# Minibinder variants against a PadR-family transcription regulator

The binder covers a mixed surface on its target, the transcription regulator PadR N-terminal domain-containing protein. A target helix presents proline, glycine, tyrosine and histidine, and beside it lie arginine-rich strands. The 84-residue minibinder meets this surface with its first and fourth helices. All structures and effects on binding described here come from computation, not experiment.

Target sequence: MTDKDLYCGLIRLHILHHAAKESVFGLGLIEELRHHGYEMSPGTLYPMLHGLEKKGYLSSHSERTGRRGRRVYDITEAGRGALINARTKVRELFGELIEGH

Starting design: SNEIKEKIEKAYDDLMEALEEKNHEEFEKQLQILVDLFSEVDPEIGAEFDKYKNILIDPDASEREFDKLFFEALNIIHDYLDSQ

Predicted complex (target, then binder):
Amino acid sequence: MTDKDLYCGLIRLHILHHAAKESVFGLGLIEELRHHGYEMSPGTLYPMLHGLEKKGYLSSHSERTGRRGRRVYDITEAGRGALINARTKVRELFGELIEGH
Amino acid sequence: SNEIKEKIEKAYDDLMEALEEKNHEEFEKQLQILVDLFSEVDPEIGAEFDKYKNILIDPDASEREFDKLFFEALNIIHDYLDSQ
Repeated sequence: MTDKDLYCGLIRLHILHHAAKESVFGLGLIEELRHHGYEMSPGTLYPMLHGLEKKGYLSSHSERTGRRGRRVYDITEAGRGALINARTKVRELFGELIEGH
Repeated sequence: SNEIKEKIEKAYDDLMEALEEKNHEEFEKQLQILVDLFSEVDPEIGAEFDKYKNILIDPDASEREFDKLFFEALNIIHDYLDSQ
């Protein structure tokens, strides 16, 4: 597990990025983030999702299949705007950290 | 009533914050508040939530057991809030 405090912003950006491509759900995000090197538990991920929803960057609803339900999250227009603004900051940070500026 | 929904929403918010801060005492407190609130809604739902809470606060519970019951507890909360 990487340092949660150091990477929490990057994880939130990953969440918004994936939500901008398609609806997401908790278990799918846990698997996706694991492929990026972030070990996530539901107890860590769901507070992040909840916080993004409270800020208005995500919205959610339940999808039921028979007796089962799952919480599905979609990016909002505010979330898309936040992601666009964050891309500029990520580009600048990449220049400093990776290109030595 | 509507006041119970608002209390459940607040407890849910506080529960998530407690998890993010790794505040075990606050996590247990908010779980108990949710048990009490759901018991007011429907005693069977409250009893189910209480069963999940007891495992979620158990230091000997495995990560797999915690994760499973955390999803079940979230389902109860989300189903209720969505139905209102």

Each step mutates the working design, the best-ranked variant so far, and is compared with it. Mutations carry forward only where stated.

## Step 1: D67V

Binder Asp67, in helix 4, rests against target Pro42. With valine here, predicted binding is reduced. The variant has no reliable modelled pose, so contacts cannot explain why a nonpolar side chain fares poorly beside a proline.

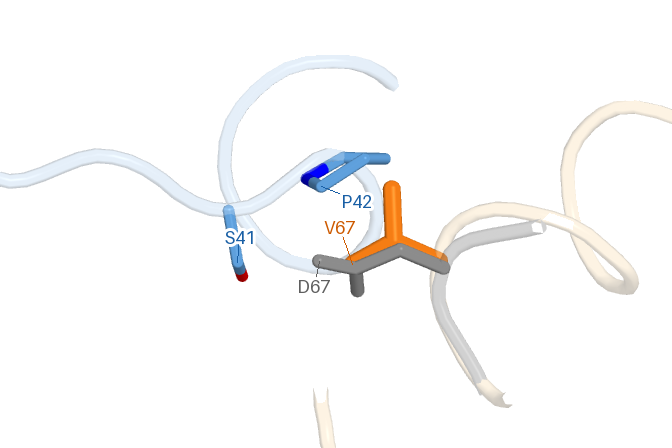
D67V laid onto the earlier pose near target Ser41 and Pro42, with the old side chain gray, the new one orange and target residues blue. The close-ups each come from a single predicted structure, whose polar contacts are dashed; the discussion ignores those that don't recur across predictions.

## Step 2: D13L + E20Q

In binder helix 1, Asp13 hydrogen-bonds to target His50 and forms a salt bridge with target Lys54, while Glu20 pairs with target Arg12. The double mutant is predicted to bind far worse and cannot be placed with confidence. Leucine cannot make the polar bonds of aspartate, a plausible cost, although the two mutations are not separated.

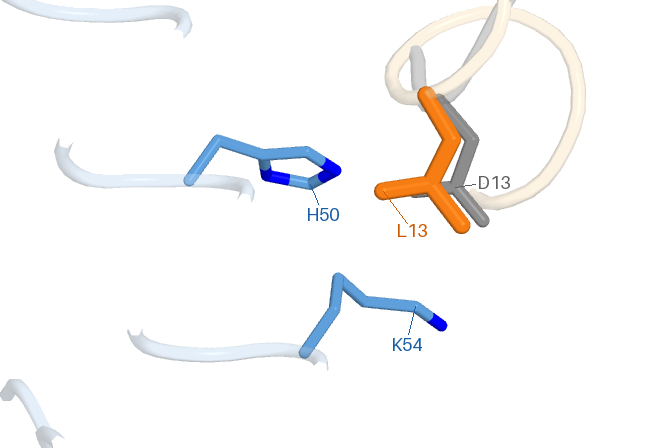
D13L overlaid on the earlier pose, with target His50 and Lys54.

## Step 3: E20W

Binder Glu20, the partner of target Arg12, becomes tryptophan. Predicted binding is improved, and E20W enters the working design.

Trp20 lies against target Lys4, Pro47 and Met48, and its backbone hydrogen-bonds to that lysine. The pose shifts, taking binder Phe70 off target Pro42. The gain may come from the new packing, or simply from removing an acid beside a largely nonpolar patch.

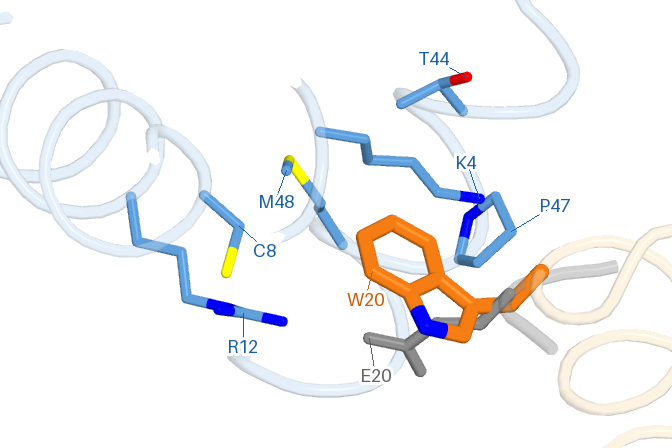
E20W among target Lys4, Arg12, Pro47 and Met48.

## Step 4: Y12R + F71V

Binder Tyr12, in helix 1, touches target His50, and binder Phe71, in helix 4, touches target Tyr46. Replacing both leaves predicted binding about unchanged.

Arg12 of the binder keeps the histidine contact, and Val71 meets target Pro42 and Tyr46. As the pose shifts, binder Glu48 pairs with target Arg68, but binder Lys22 approaches the like charge of target Lys4. Gains and losses may cancel.

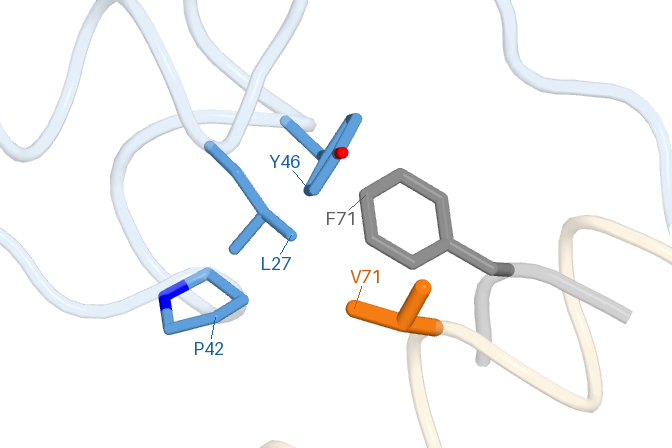
F71V with target Leu27, Pro42 and Tyr46.

## Step 5: K68D

Binder Lys68, in helix 4, sits near the similarly charged target Arg68. Reversing its charge has little effect on predicted binding. Asp68 finds no steady partner, and binder Phe71 loses contact with target Tyr46, which may offset any relief from repulsion.

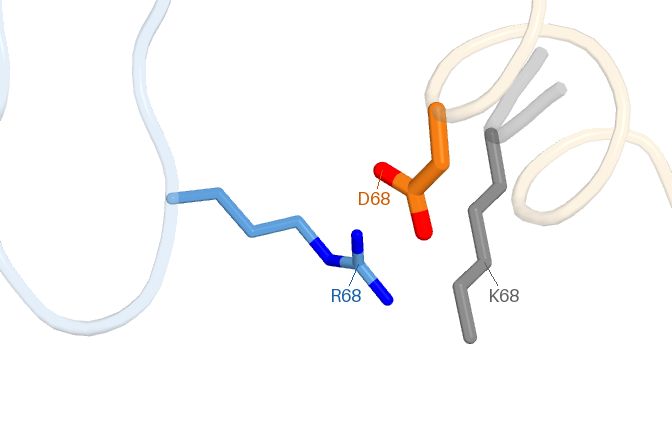
K68D beside target Arg68.

## Step 6: F70R

In helix 4, binder Phe70 leans on target Tyr46. Arginine at this position is predicted to impair binding.

The new side chain touches target Pro42 instead. Binder Arg64 gains a salt bridge to target Glu31 but also nears target Arg34. A likely cost is the exchange of aromatic packing for a charge that is hard to bury.

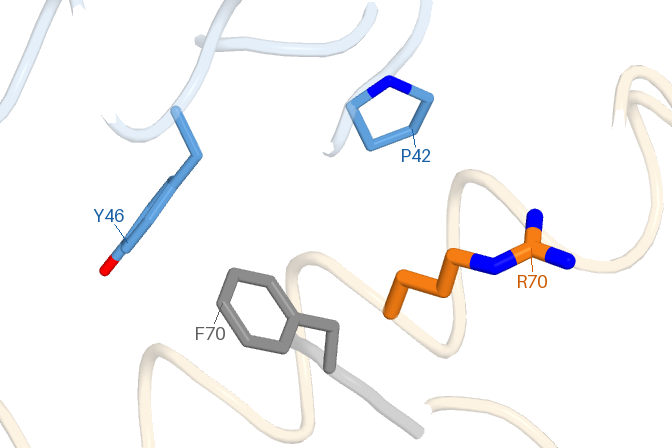
F70R with target Pro42 and Tyr46.

## Step 7: Y12R

Binder Tyr12, which lies against target His50, now becomes arginine with no accompanying mutation. Predicted binding is sharply reduced, and no dependable pose emerges. The same mutation is tolerated alongside F71V in step 4, so its effect seems to depend on context in a way the contacts do not explain.

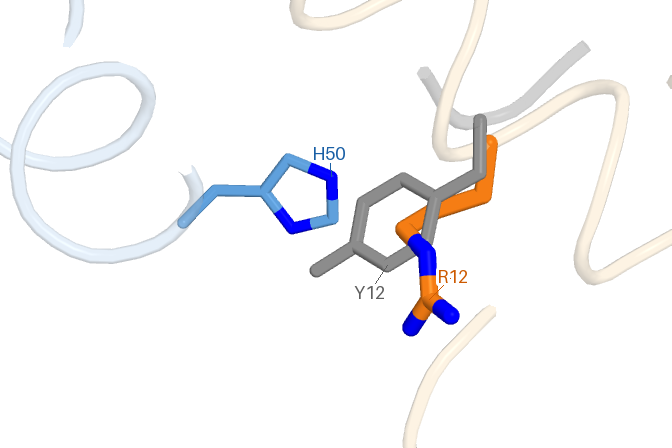
Y12R next to target His50.

## Step 8: L19F + E63Y

Binder Leu19, in helix 1, covers target Gly43 and Pro47, while binder Glu63, in helix 4, only grazes target Ser41 and Pro42. Making both aromatic is expected to reduce affinity greatly.

The resulting pose is uncertain. Glycine lets a neighbouring helix approach closely, so a ring may be too bulky where leucine fits, but either mutation could be responsible.

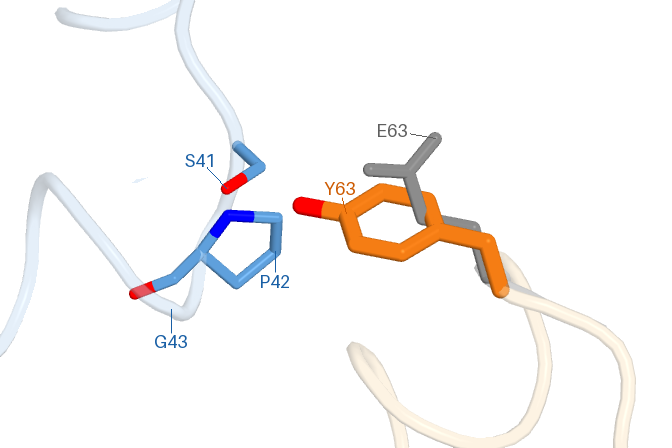
E63Y superimposed on the earlier pose, near target Ser41, Pro42 and Gly43.

## Step 9: F71D

Binder Phe71, in contact with target Tyr46, becomes aspartate. This variant is predicted to bind far better, and F71D joins E20W in the working design.

Asp71 still touches target Tyr46 and now hydrogen-bonds to it. It also lies against target Arg71 and bonds to that residue's backbone, while binder Asp67 leaves target Pro42. A carboxylate probably suits this spot because it accepts hydrogen bonds that a phenyl ring cannot, at the edge of a positively charged region.

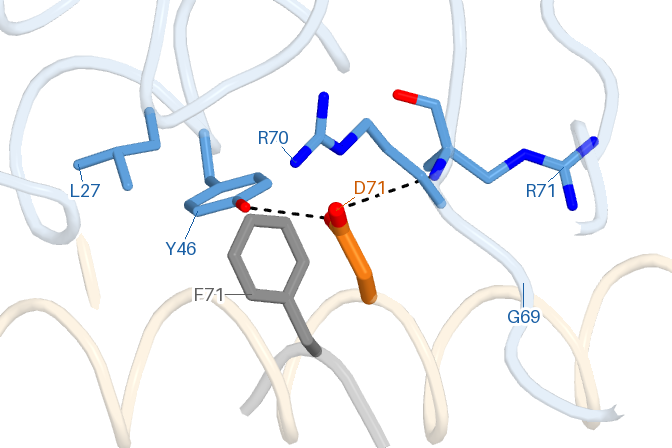
F71D with target Leu27, Tyr46, Gly69, Arg70 and Arg71.

## Step 10: W20Q + H78Q

Binder Trp20 now spans target Lys4, Thr44, Pro47 and Met48, and binder His78, in helix 4, touches target Arg71. With glutamine at both positions, predicted binding is greatly reduced.

Gln20 retains only the proline contact, and Gln78 stays on the arginine. Binder Asp79 gains a salt bridge to target Arg71, but binder Asp71 loses its bond to that residue's backbone, and binder Asp13 no longer packs against target Lys54. These scattered losses may add up, and neither mutation can be blamed alone.

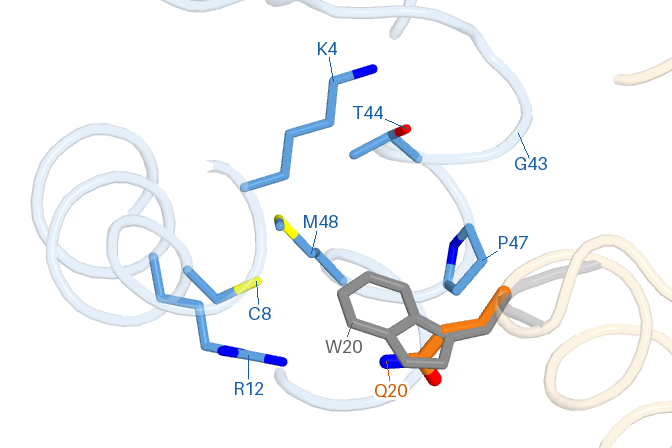
W20Q among target Lys4, Thr44, Pro47 and Met48.

## Step 11: W20G

Glycine removes the binder Trp20 side chain from the same patch around target Pro47. Predicted binding is essentially unchanged, although Gly20 only brushes target Gly43 and Pro47. The ring thus appears dispensable, which suggests that step 3 owes more to losing glutamate than to gaining tryptophan.

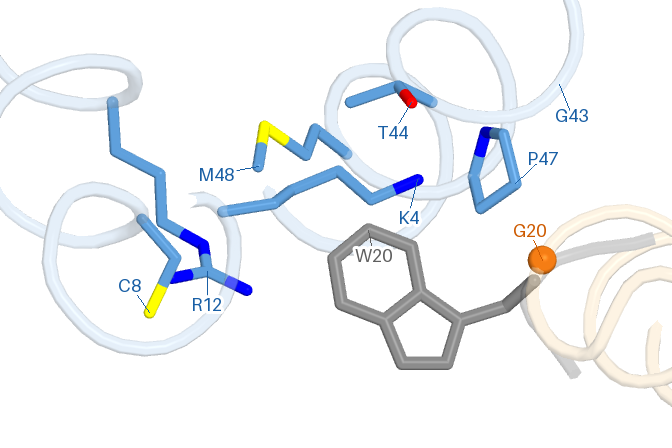
W20G with target Lys4, Gly43, Thr44, Pro47 and Met48.

## Step 12: M16E

Binder Met16, in helix 1, nestles against target Tyr46, Pro47 and His50. Glutamate here is predicted to impair binding severely, and the variant has no well-defined pose. Methionine can mould itself to these rings, whereas a carboxylate would probably have to shed water with little compensation.

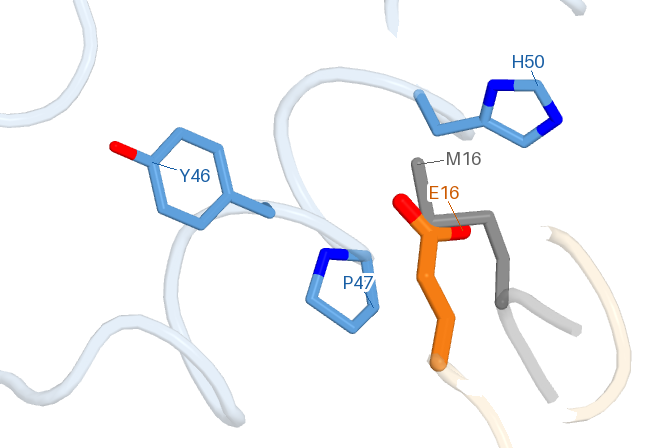
M16E facing target Tyr46, Pro47 and His50.

## Step 13: E63K + N75Q

Binder Glu63 now forms a salt bridge with target Arg34 and touches target Pro42. Further along helix 4, Asn75 hydrogen-bonds to target Arg71 and the backbone of target Gly69. The double mutant is predicted to bind much worse.

Lys63 has no lasting contact, whereas Gln75 bonds to target Ser62 and the backbone of target Arg71 and lies along target residues 68 to 70. Binder Phe66 leaves target Pro42, and binder Asp67 leaves target Leu27. Reversing the charge opposite target Arg34 may outweigh the new contacts, though E63K is not tested alone.

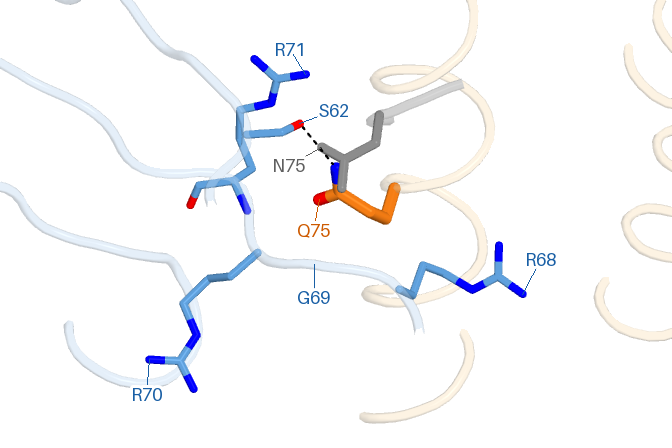
N75Q with target Ser62, Arg68, Gly69, Arg70 and Arg71.

## Step 14: D67V + K68D

Binder Asp67 now touches target Leu27 and Tyr46, hydrogen-bonding to the tyrosine and to the leucine's backbone. Binder Lys68 remains close to target Arg68. Together, the mutations are expected to enhance affinity greatly, and both pass into the working design.

Val67 fits against target Leu27, Pro42 and Tyr46, Asp68 forms a salt bridge with target Arg68, and binder Asp71 gains contact with target Arg70. Nonpolar packing and a switch from repulsion to attraction plausibly explain the gain. Singly, in steps 1 and 5, D67V is unfavorable and K68D neutral, but those backgrounds lack F71D. The mutations may need each other, the anchoring by Asp71, or both.

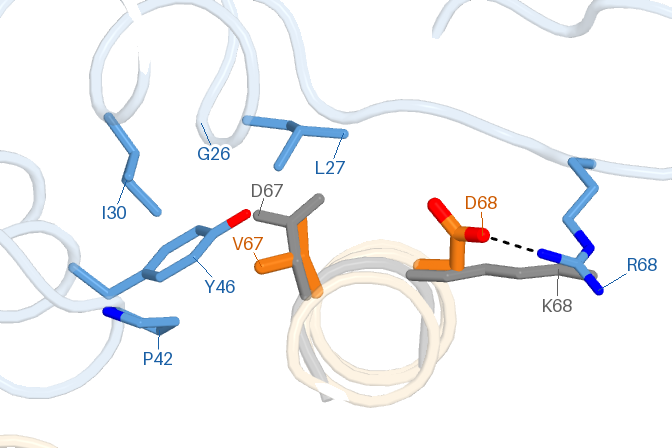
D67V + K68D with target Leu27, Ile30, Pro42, Tyr46 and Arg68.

## Step 15: M16I

Isoleucine replaces binder Met16 against target Tyr46, Pro47 and His50. Predicted binding stays about level. Ile16 loses the tyrosine but keeps the other contacts. Set beside M16E, this suggests that nonpolar character matters more here than exact shape.

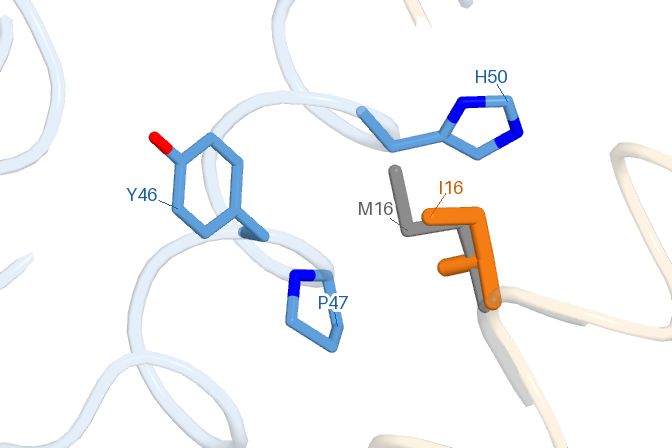
M16I beside target Tyr46, Pro47 and His50.

## Step 16: D71E

Binder Asp71, bonded to target Tyr46 and the backbone of target Arg71, is lengthened by one methylene group. The variant is predicted to bind about as well. Glu71 preserves both bonds, although binder Asn75 loses its bond to the backbone of target Gly69. Either acid seems able to reach these partners.

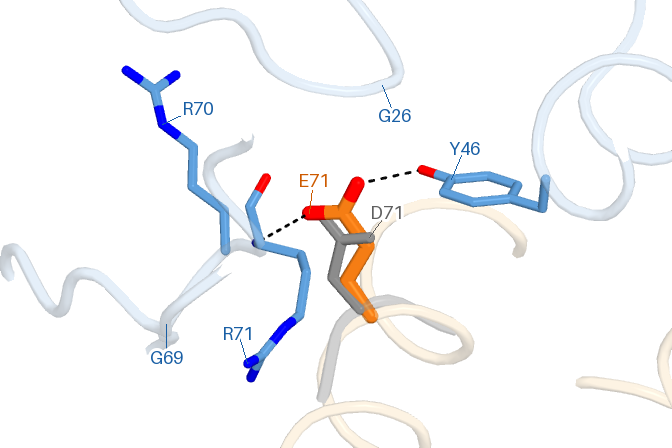
D71E with target Tyr46, Gly69, Arg70 and Arg71.

## Step 17: Y12K

Binder Tyr12, still on target His50, becomes lysine. Predicted binding is effectively unchanged. Lys12 maintains the contact, and binder His78 gains a hydrogen bond to target Arg71. A ring is apparently not required, and positive charge alone is unlikely to explain step 7.

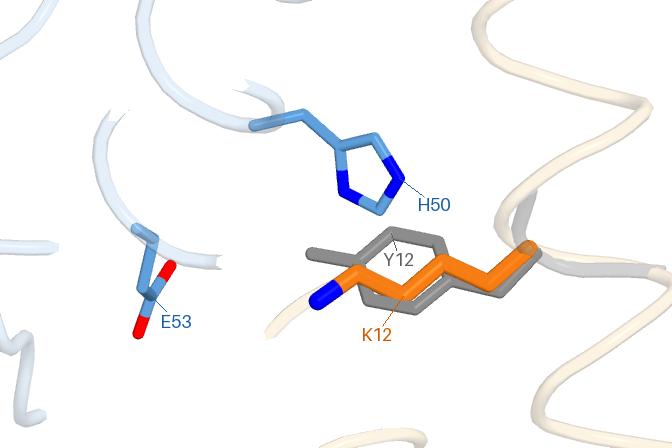
Y12K near target His50 and Glu53.

## Step 18: W20T

Threonine takes the place of binder Trp20, which covers target Lys4, Thr44, Pro47 and Met48. Expected affinity is much the same. Thr20 makes only glancing contact with target Gly43 and Pro47, again implying that the ring's broad packing adds little.

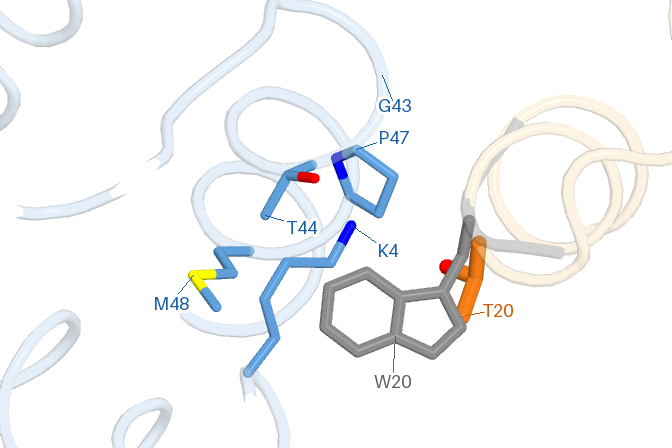
W20T among target Lys4, Gly43, Thr44, Pro47 and Met48.

## Step 19: W20G

Binder Trp20, on that same patch, again becomes glycine, this time with Val67 and Asp68 present. Predicted binding is about unchanged. Gly20 skims target Lys4, Gly43 and Pro47, and binder Met16 slips off the proline. As in step 11, the rest of the interface seems sufficient.

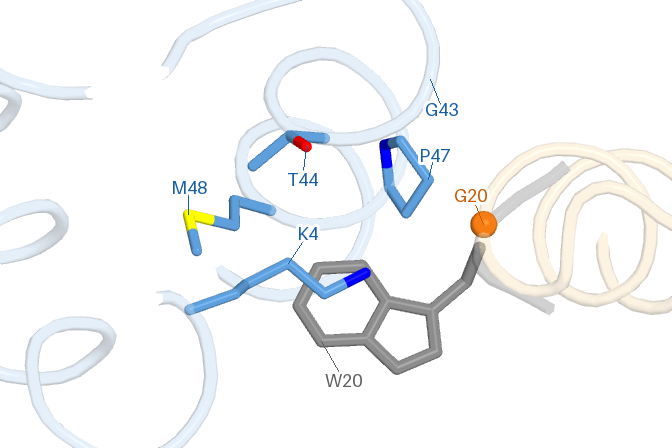
W20G near target Lys4, Gly43, Thr44, Pro47 and Met48.

## The design with E20W + D67V + K68D + F71D

The best-ranked variant overall is the working design from step 14. It is predicted to bind far better than the start, and its interface is modelled with confidence.

Final design: SNEIKEKIEKAYDDLMEALWEKNHEEFEKQLQILVDLFSEVDPEIGAEFDKYKNILIDPDASEREFVDLFDEALNIIHDYLDSQ

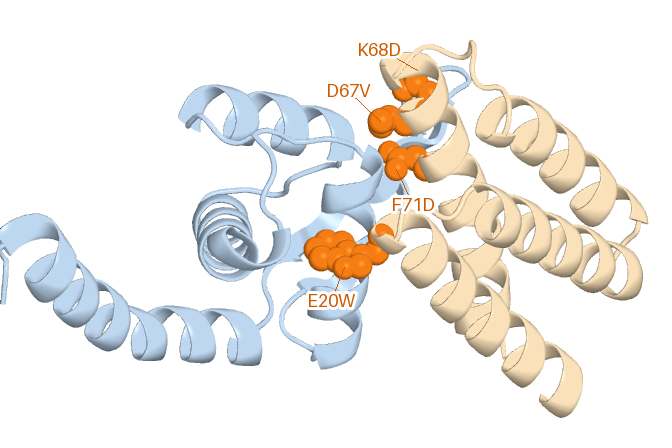
The whole final complex, with the target pale blue, the binder pale orange and the side chains changed by E20W + D67V + K68D + F71D as orange spheres.

## What this target wants from a binder

The predictions favor a nonpolar core over target Pro42, Gly43, Tyr46 and Pro47. The binder supplies it with methionine or isoleucine at 16, Leu19, Phe70 and, when Asp68 and Asp71 accompany it, Val67. Binder position 20 is permissive, with tryptophan, threonine and glycine ranking alike.

Around this core, they favor acids and hydrogen-bonding groups. The clearest case is aspartate or glutamate at binder position 71, bonded to target Tyr46 and the backbone of target Arg71. Binder Asp13, Glu63 and Asp68 pair with target Lys54, Arg34 and Arg68, respectively, and binder Asn75 bonds to the target's strands, although support for these comes from paired mutations.

The predictions argue against glutamate at binder position 16 or 20 and arginine at 70, and they make arginine at 12 risky. The combinations D13L + E20Q, L19F + E63Y, W20Q + H78Q and E63K + N75Q are also best avoided. Charge is favored where the target offers a matching partner, and disfavored in the nonpolar core.